Side-chain swaps in a minibinder against a TfoX N-terminal domain-containing protein

The target, from a TfoX N-terminal domain-containing protein: MALDQELVLRLTELLADEPDIGEKRMFGGHAFLVGGHLTVAASRTGGLLVRVDPDEAPALLERDGVEPMVMRGREMRNWLHVAPEAIRSKRQLQPWVRRAVAFVRGL

The starting minibinder, 74 residues long: SKAKEVVAFAKDLAKDFPPSPEAPKVLKELGKAVAKSKLSEDDAEEKVFQVAADNIFSDSKDFLKKALNVIKSQ

In silico complex, binder last:
């Protein structure tokens, strides 16, 4: 399966100044770890997988293009899928990355 | 059953790590531990997912062993 190479490059740039960045394959996608914690990923099927504070998730799910991350029919707590249309610009993508990093840094 | 669903979930996650011939044995042990646990299917799958999310493993056996230990500690 082809990865969304453009999104991977965009995430790499947005995370360039973060210490302790790791990368690994997950769910067929390309994932970034911050401080050893999976934080964001380019989804295999397109779009962004993003780790969030579960207390914020209900409000974020009200946004267009935002849905729970689902695996084998289960909604994964703390994880959202953001559609490609909702992250086309840096202005749209960067806040998601910053939110995820802030959450993970508070772990 | 709860155990079968959690094992299927863990098996799918294990595909993201290098394969290991020992993985089926560890998956069987995971199923037994899930069956003994008080965790719901959803909670067990969430804990298995977090093991994959918060660690880097040499192969699928090491991932599954960590997941097994986490489930057994519940």
């Amino acid at each position: 399966m082809a990865l969304d190479q453009e999104l991977v490059l965009r995430l790499t740039e947005l995370l360039a100044d973060e210490p302790d960045i790791g990368e690994k394959r997950m769910f067929g996608g390309h994932a970034f770890l911050v401080g050893g914690h999976l934080t964001v990923a380019a989804s295999r099927t397109g779009g962004l997988l993003v780790r969030v504070d579960p207390d914020e998730a209900p409000a974020l799910l009200e946004r267009d293009g935002v849905e729970p991350m689902v695996m084998r029919g289960r909604e994964m707590r703390n994880w959202l899928h953001v559609a490609p249309e909702a992250i086309r610009s840096k202005r749209q993508l960067q806040p998601w990355v910053r939110r995820a990093v802030a959450f993970v840094r508070g772990l | 059953s709860k155990a079968k669903e959690v094992v299927a979930f863990a098996k799918d996650l294990a595909k993201d790590f290098p394969p290991s011939p020992e993985a089926p044995k560890v998956l069987k042990e995971l199923g037994k531990a899930v069956a003994k646990s008080k965790l719901s299917e959803d909670d067990a799958e969430e804990k298995v997912f977090q093991v994959a999310a918060d660690n880097i493993f040499s192969d699928s056996k090491d991932f599954l062993k960590k997941a097994l230990n986490v489930i057994k500690s519940q």

The site on the target combined strands and loops. It offered nonpolar side chains, including M26, F27, L38, M69, M71, M76 and W79, together with H37 and the positively charged K24, R25, R51, R72, R74 and R77. The binder met this surface mainly with its first and third helices. All structures and binding outcomes described here came from computational prediction, and none was measured. Each design was compared with the reference, meaning the best design up to that point, initially the starting sequence.

The first design combined E5->L and F9->K in helix 1 and was predicted to impair binding. Binder F9 had rested against target M71, R72 and M76, while E5 had only grazed R72. The variant could not be placed reliably on the target. Putting a positive charge beside methionines and an arginine was a plausible cause, although the swaps were not tested separately.

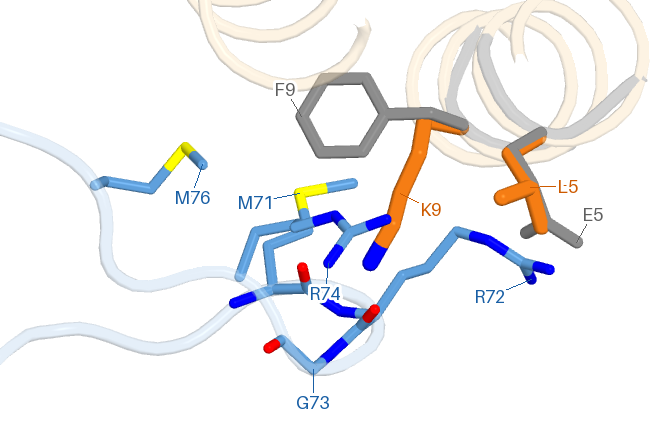
F9->K and E5->L overlaid on the reference pose, with old side chains in gray, new ones in orange and target M71, R72, G73, R74 and M76 in blue. These views use one predicted model apiece and draw its polar contacts as dashes; the discussion ignores those that don't recur across predictions.

N55->T, in the binder loop after helix 3, also impaired predicted binding. N55 had hydrogen-bonded to target K24 through its backbone, and the variant yielded no trustworthy arrangement of the complex. Threonine has the same backbone groups, so that contact alone did not explain the result.

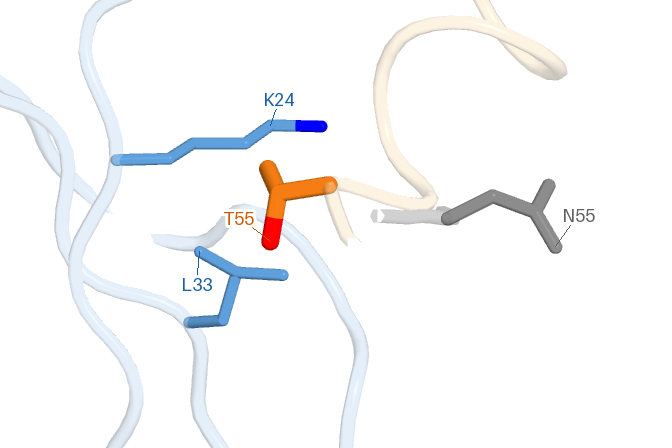
N55->T overlaid on the reference pose, near target K24 and L33.

With A53->W in helix 3, binding was predicted to be impaired. Binder A53 had lain against target L38, with a hydrogen bond joining their backbones. The variant's position on the target was uncertain, but such a close approach of the main chains probably left too little room for an indole ring.

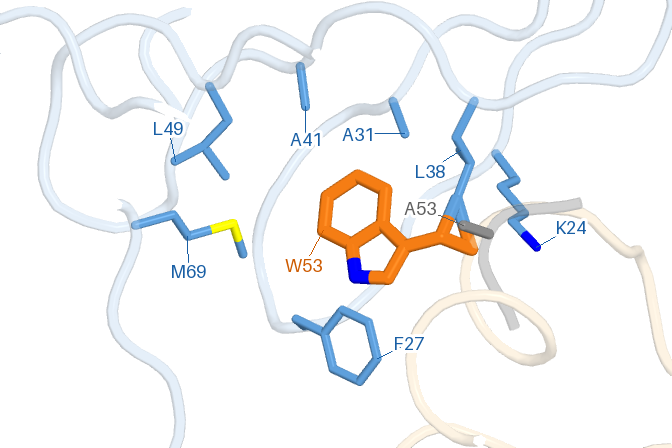
A53->W among target K24, F27, A31, L38, A41, L49 and M69.

A53->V, at the same position, was predicted to improve binding. Valine kept the backbone hydrogen bond and the packing with target L38, and also reached target F27. Taken with the tryptophan result, this suggested a nonpolar space with room for somewhat more than a methyl group. This design became the reference.

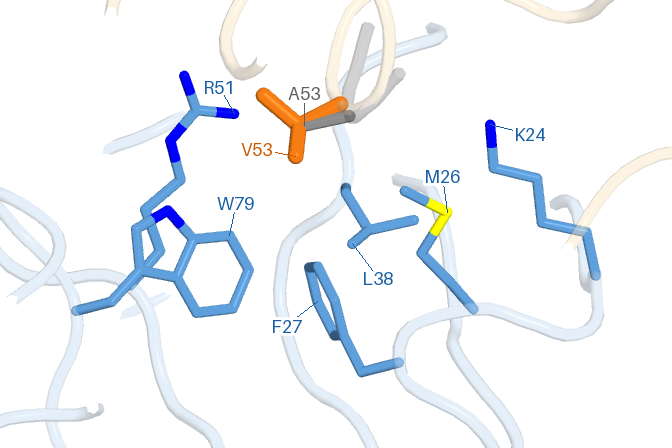
A53->V with target K24, M26, F27, L38, R51 and W79.

The helix 3 swap E46->Q greatly improved predicted binding. In the reference, binder E46 had formed a salt bridge with target R74 and leaned on R77. Glutamine instead hydrogen-bonded to the backbone of target E75 and R77 and lay against M76 and R77. An amide can donate hydrogen bonds as well as accept them, which probably suited this loop's backbone better than a carboxylate did.

Other contacts shifted too. Binder D42 gained a salt bridge with target R77, binder D54 settled against target H37, and binder V53 exchanged target F27 for W79. The backbone hydrogen bonds from binder A52 and N55 to target K24 disappeared. The new reference carried both V53 and Q46.

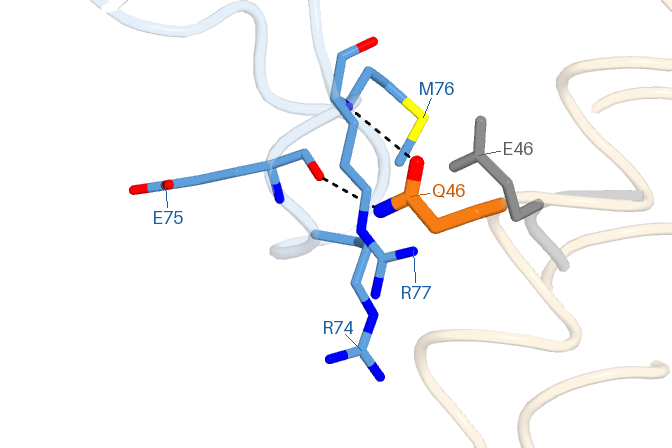
E46->Q beside target R74, E75, M76 and R77.

A8->E, in helix 1, left predicted binding essentially unchanged. Alanine had only brushed target R72, and glutamate did the same. Placing an acid near an arginine was not enough to produce a salt bridge, and the swap was not kept.

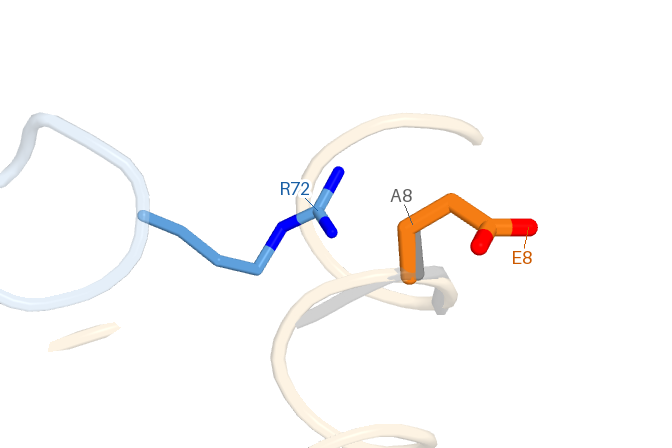
A8->E near target R72.

The next design paired D16->A in helix 1 with E45->V in helix 3 and was predicted to improve binding. Binder A16 still touched target M26 but lacked the aspartate's hydrogen bond to the backbone of target F27. At binder position 45, a salt bridge with target R74 gave way to packing against that residue, whose side chain has a nonpolar stem. Elsewhere, binder E5 gained a salt bridge with target R72, and packing on target R74 passed from binder D42 to E41.

Burying a carboxylate means stripping away its water, so small nonpolar groups may have been cheaper to accommodate here. Neither swap could be credited alone, and both entered the reference.

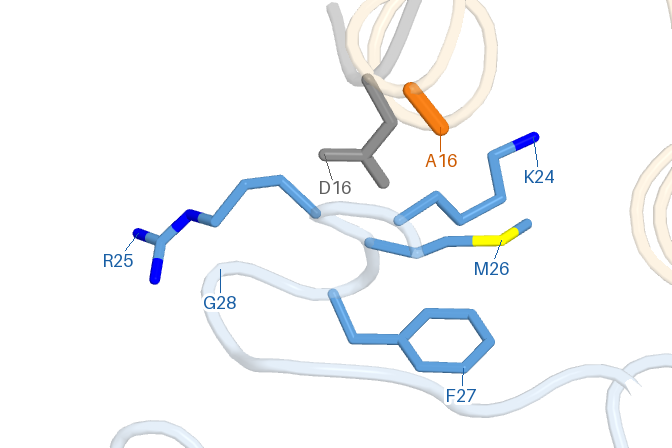
D16->A beside target K24, R25, M26, F27 and G28.

D54->Y at the end of helix 3, made with I56->T in the following loop, severely impaired predicted binding. Binder D54 had packed against and hydrogen-bonded to target H37 while forming a salt bridge with target R51. Tyrosine merely lay against R51. Binder I56 had rested on target G36, whereas threonine only skimmed L33 and G36. Either loss could have contributed, and the reference stood.

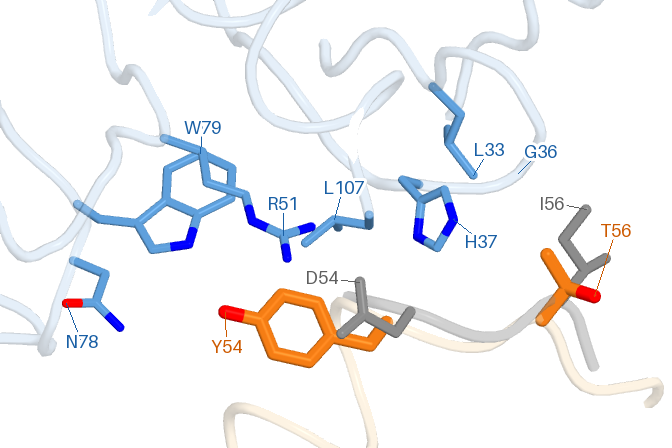
D54->Y and I56->T with target L33, G36, H37, R51 and their neighbors.

For F17->H, in the loop after helix 1, the prediction was little change in binding. Binder F17 had scarcely reached target K24, and histidine formed a hydrogen bond to it. That bond may have been worth little more than the bonds to water it replaced. The reference kept F17.

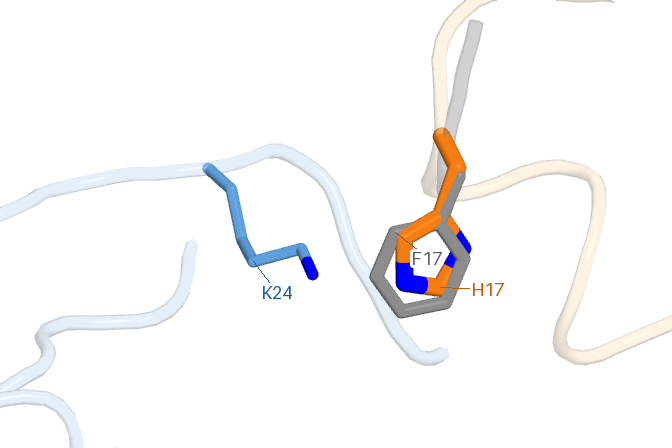
F17->H next to target K24.

E41->Y, in helix 3, was predicted to impair binding. Both side chains lay against target R74, but only glutamate formed a salt bridge with it. The bridge between binder E5 and target R72 also vanished. Charge therefore seemed to supply something at position 41 that packing did not, and E41 stayed.

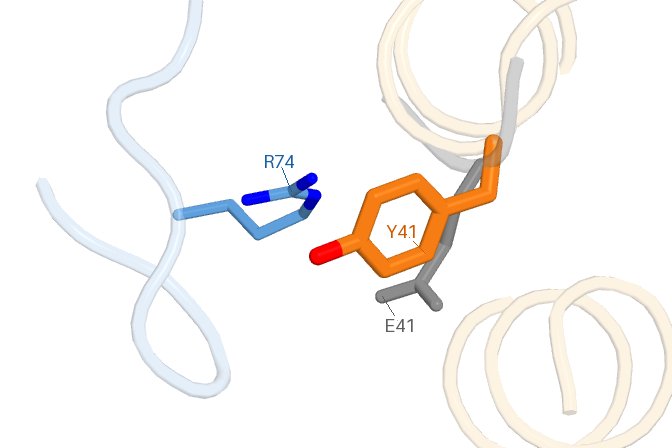
E41->Y next to target R74.

After F9->W in helix 1, computed binding was about the same. Tryptophan retained the contacts with target M71, R72 and M76 and added R74. Meanwhile, binder E41 lost its packing against target R74, and binder F49 lost target M69. A larger aromatic ring was tolerated, perhaps with gains and losses cancelling, but was not adopted.

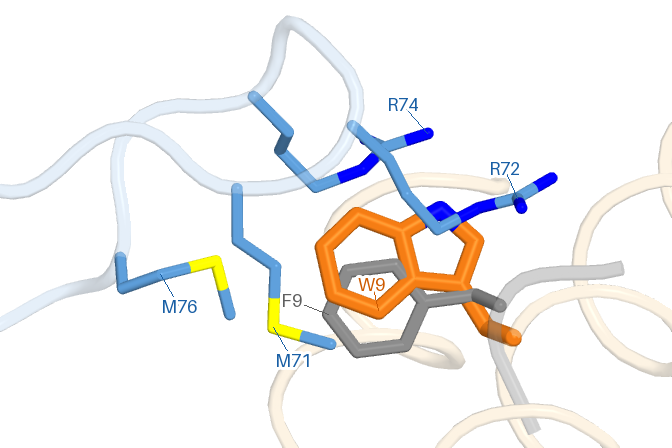
F9->W among target M71, R72, R74 and M76.

The single swap D54->A was predicted to impair binding severely. Alanine made only glancing contact with target G36 and H37, giving up the hydrogen bond to H37 and the salt bridge with target R51. Because no other residue was swapped, this design isolated the importance of binder D54, most likely as a charged polar anchor. The aspartate was retained.

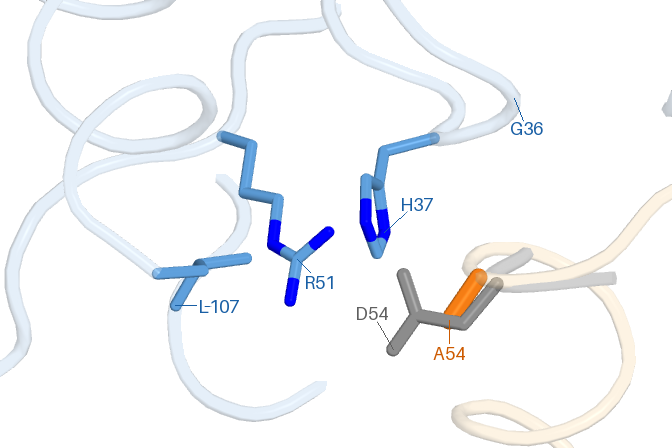
D54->A with target G36, H37, R51 and L107.

Combining L13->I in helix 1 with Q50->W in helix 3 greatly impaired modelled binding. Binder residue 13 moved from target M71 to F27. Binder Q50 had lacked a consistent partner, whereas tryptophan pressed against target L38, R51 and W79. Around them, binder E5 switched from target R72 to R74, binder A16 moved from target M26 to F27, binder D42 lost its bridge to target R74, and the backbone of binder V53 gained a hydrogen bond to target K24.

The bulky ring may have nudged the binder out of position, though the branched isoleucine could also have been responsible. Neither swap was kept.

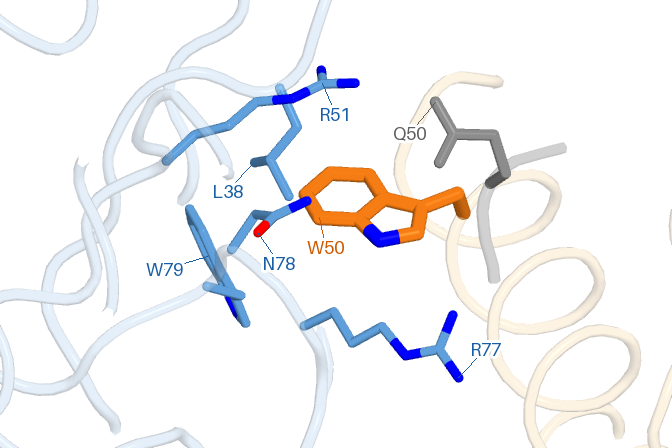
Q50->W among target L38, R51, R77, N78 and W79.

F17->Y in the loop and D42->Y in helix 3 together made little difference to predicted binding. Binder Y17 only grazed target K24 and M26. Binder Y42 gave up the aspartate's salt bridges with target R74 and R77, but lay against R77 and hydrogen-bonded to the backbone of target E75. These contacts, and a new bridge from binder E5 to target R74, may have compensated. The reference was unchanged.

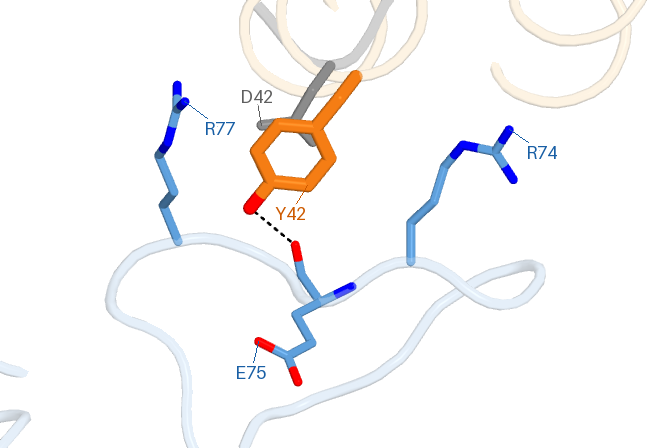
D42->Y beside target R74, E75 and R77.

Predicted binding held steady with A16->S in helix 1. Serine touched target M26 just as alanine had, and binder L13 picked up target F27. Either small side chain appeared adequate here, and alanine remained.

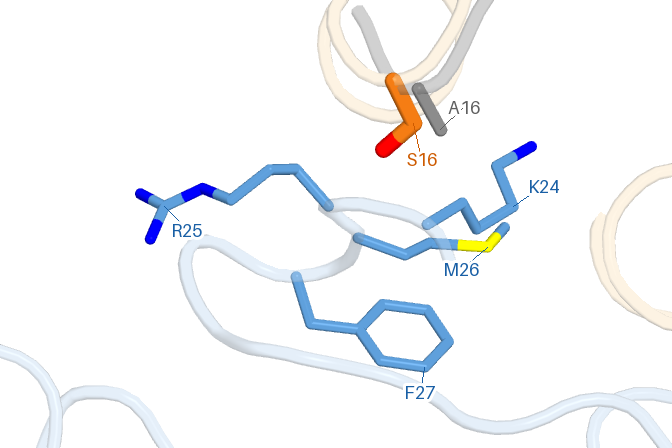
A16->S beside target K24, R25, M26 and F27.

A design with F49->V and D54->S, both in helix 3, was predicted to impair binding greatly. Binder F49 had spanned target F27, M69, M76 and W79, of which valine reached only M76. Binder S54 hydrogen-bonded to target H37 and R51 but could not form a salt bridge. New contacts from binder F9, F17 and Q50, to target R74, M26 and R51 respectively, did not make up the difference. Since replacing D54 alone had already been very costly, the share due to F49 was unclear. Both swaps were dropped.

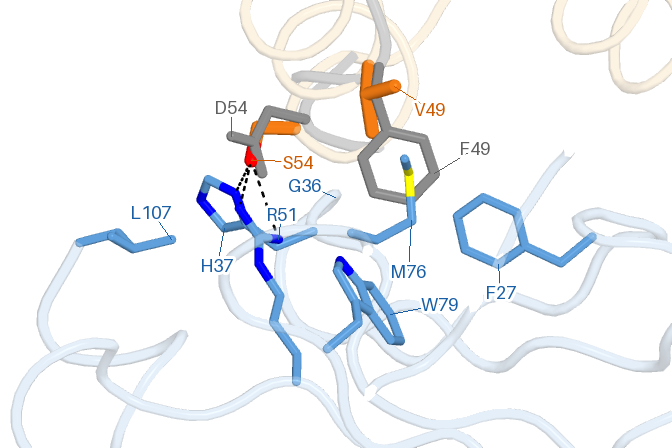
D54->S and F49->V with target F27, G36, H37, R51, M76, W79 and L107.

Q50->A with D54->K, again in helix 3, strongly impaired computed binding. Neither glutamine nor alanine at binder position 50 held a lasting contact. Lysine at 54 lost the aspartate's interactions and brought a positive charge close to target R51. Repulsion and the missing anchor were the likelier explanation, although the swaps were not separated. The reference stood.

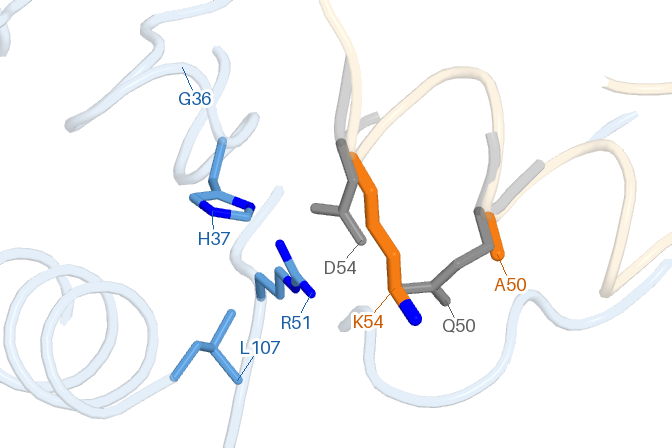
D54->K and Q50->A with target G36, H37, R51 and L107.

The best design overall carried D16->A, E45->V, E46->Q and A53->V, which together were predicted to improve binding greatly over the start.

Its sequence: SKAKEVVAFAKDLAKAFPPSPEAPKVLKELGKAVAKSKLSEDDAVQKVFQVAVDNIFSDSKDFLKKALNVIKSQ

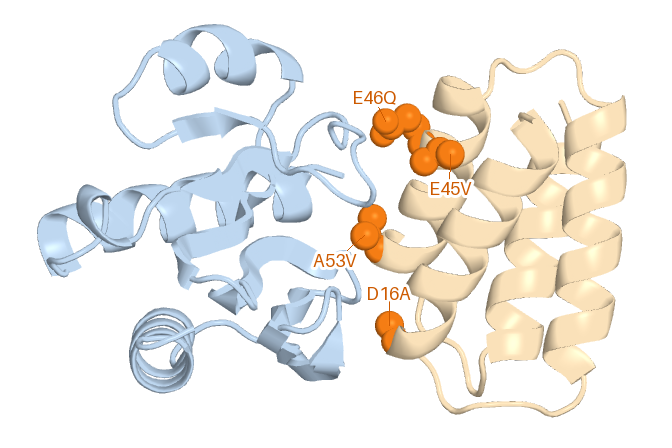
The final complex, with the target in pale blue, the binder in pale orange and side chains that differ from the start as orange spheres.

Against this target, the predictions favored a binder anchored through helix 3. The clearest preferences were glutamine at 46, bonding to the backbone of target E75 and R77, aspartate at 54, facing target H37 and R51, and a modest nonpolar side chain, valine, at 53 against target L38. Binder F9 and F49 covered the methionine-rich surface, although the case for aromatic rings there rested partly on paired swaps. Binder acids at 5, 12, 41, 42 and 43 paired with target R72, R74 and R77, with the charge appearing more important at 41 than at 42. A small residue at binder position 16 and valine at 45 were favored in combination.

The predictions argued against removing or reversing the charge at binder position 54, and against tryptophan at 53, tyrosine at 41 and threonine at 55. They also disfavored the paired swaps that brought lysine to 9, valine to 49 or tryptophan to 50.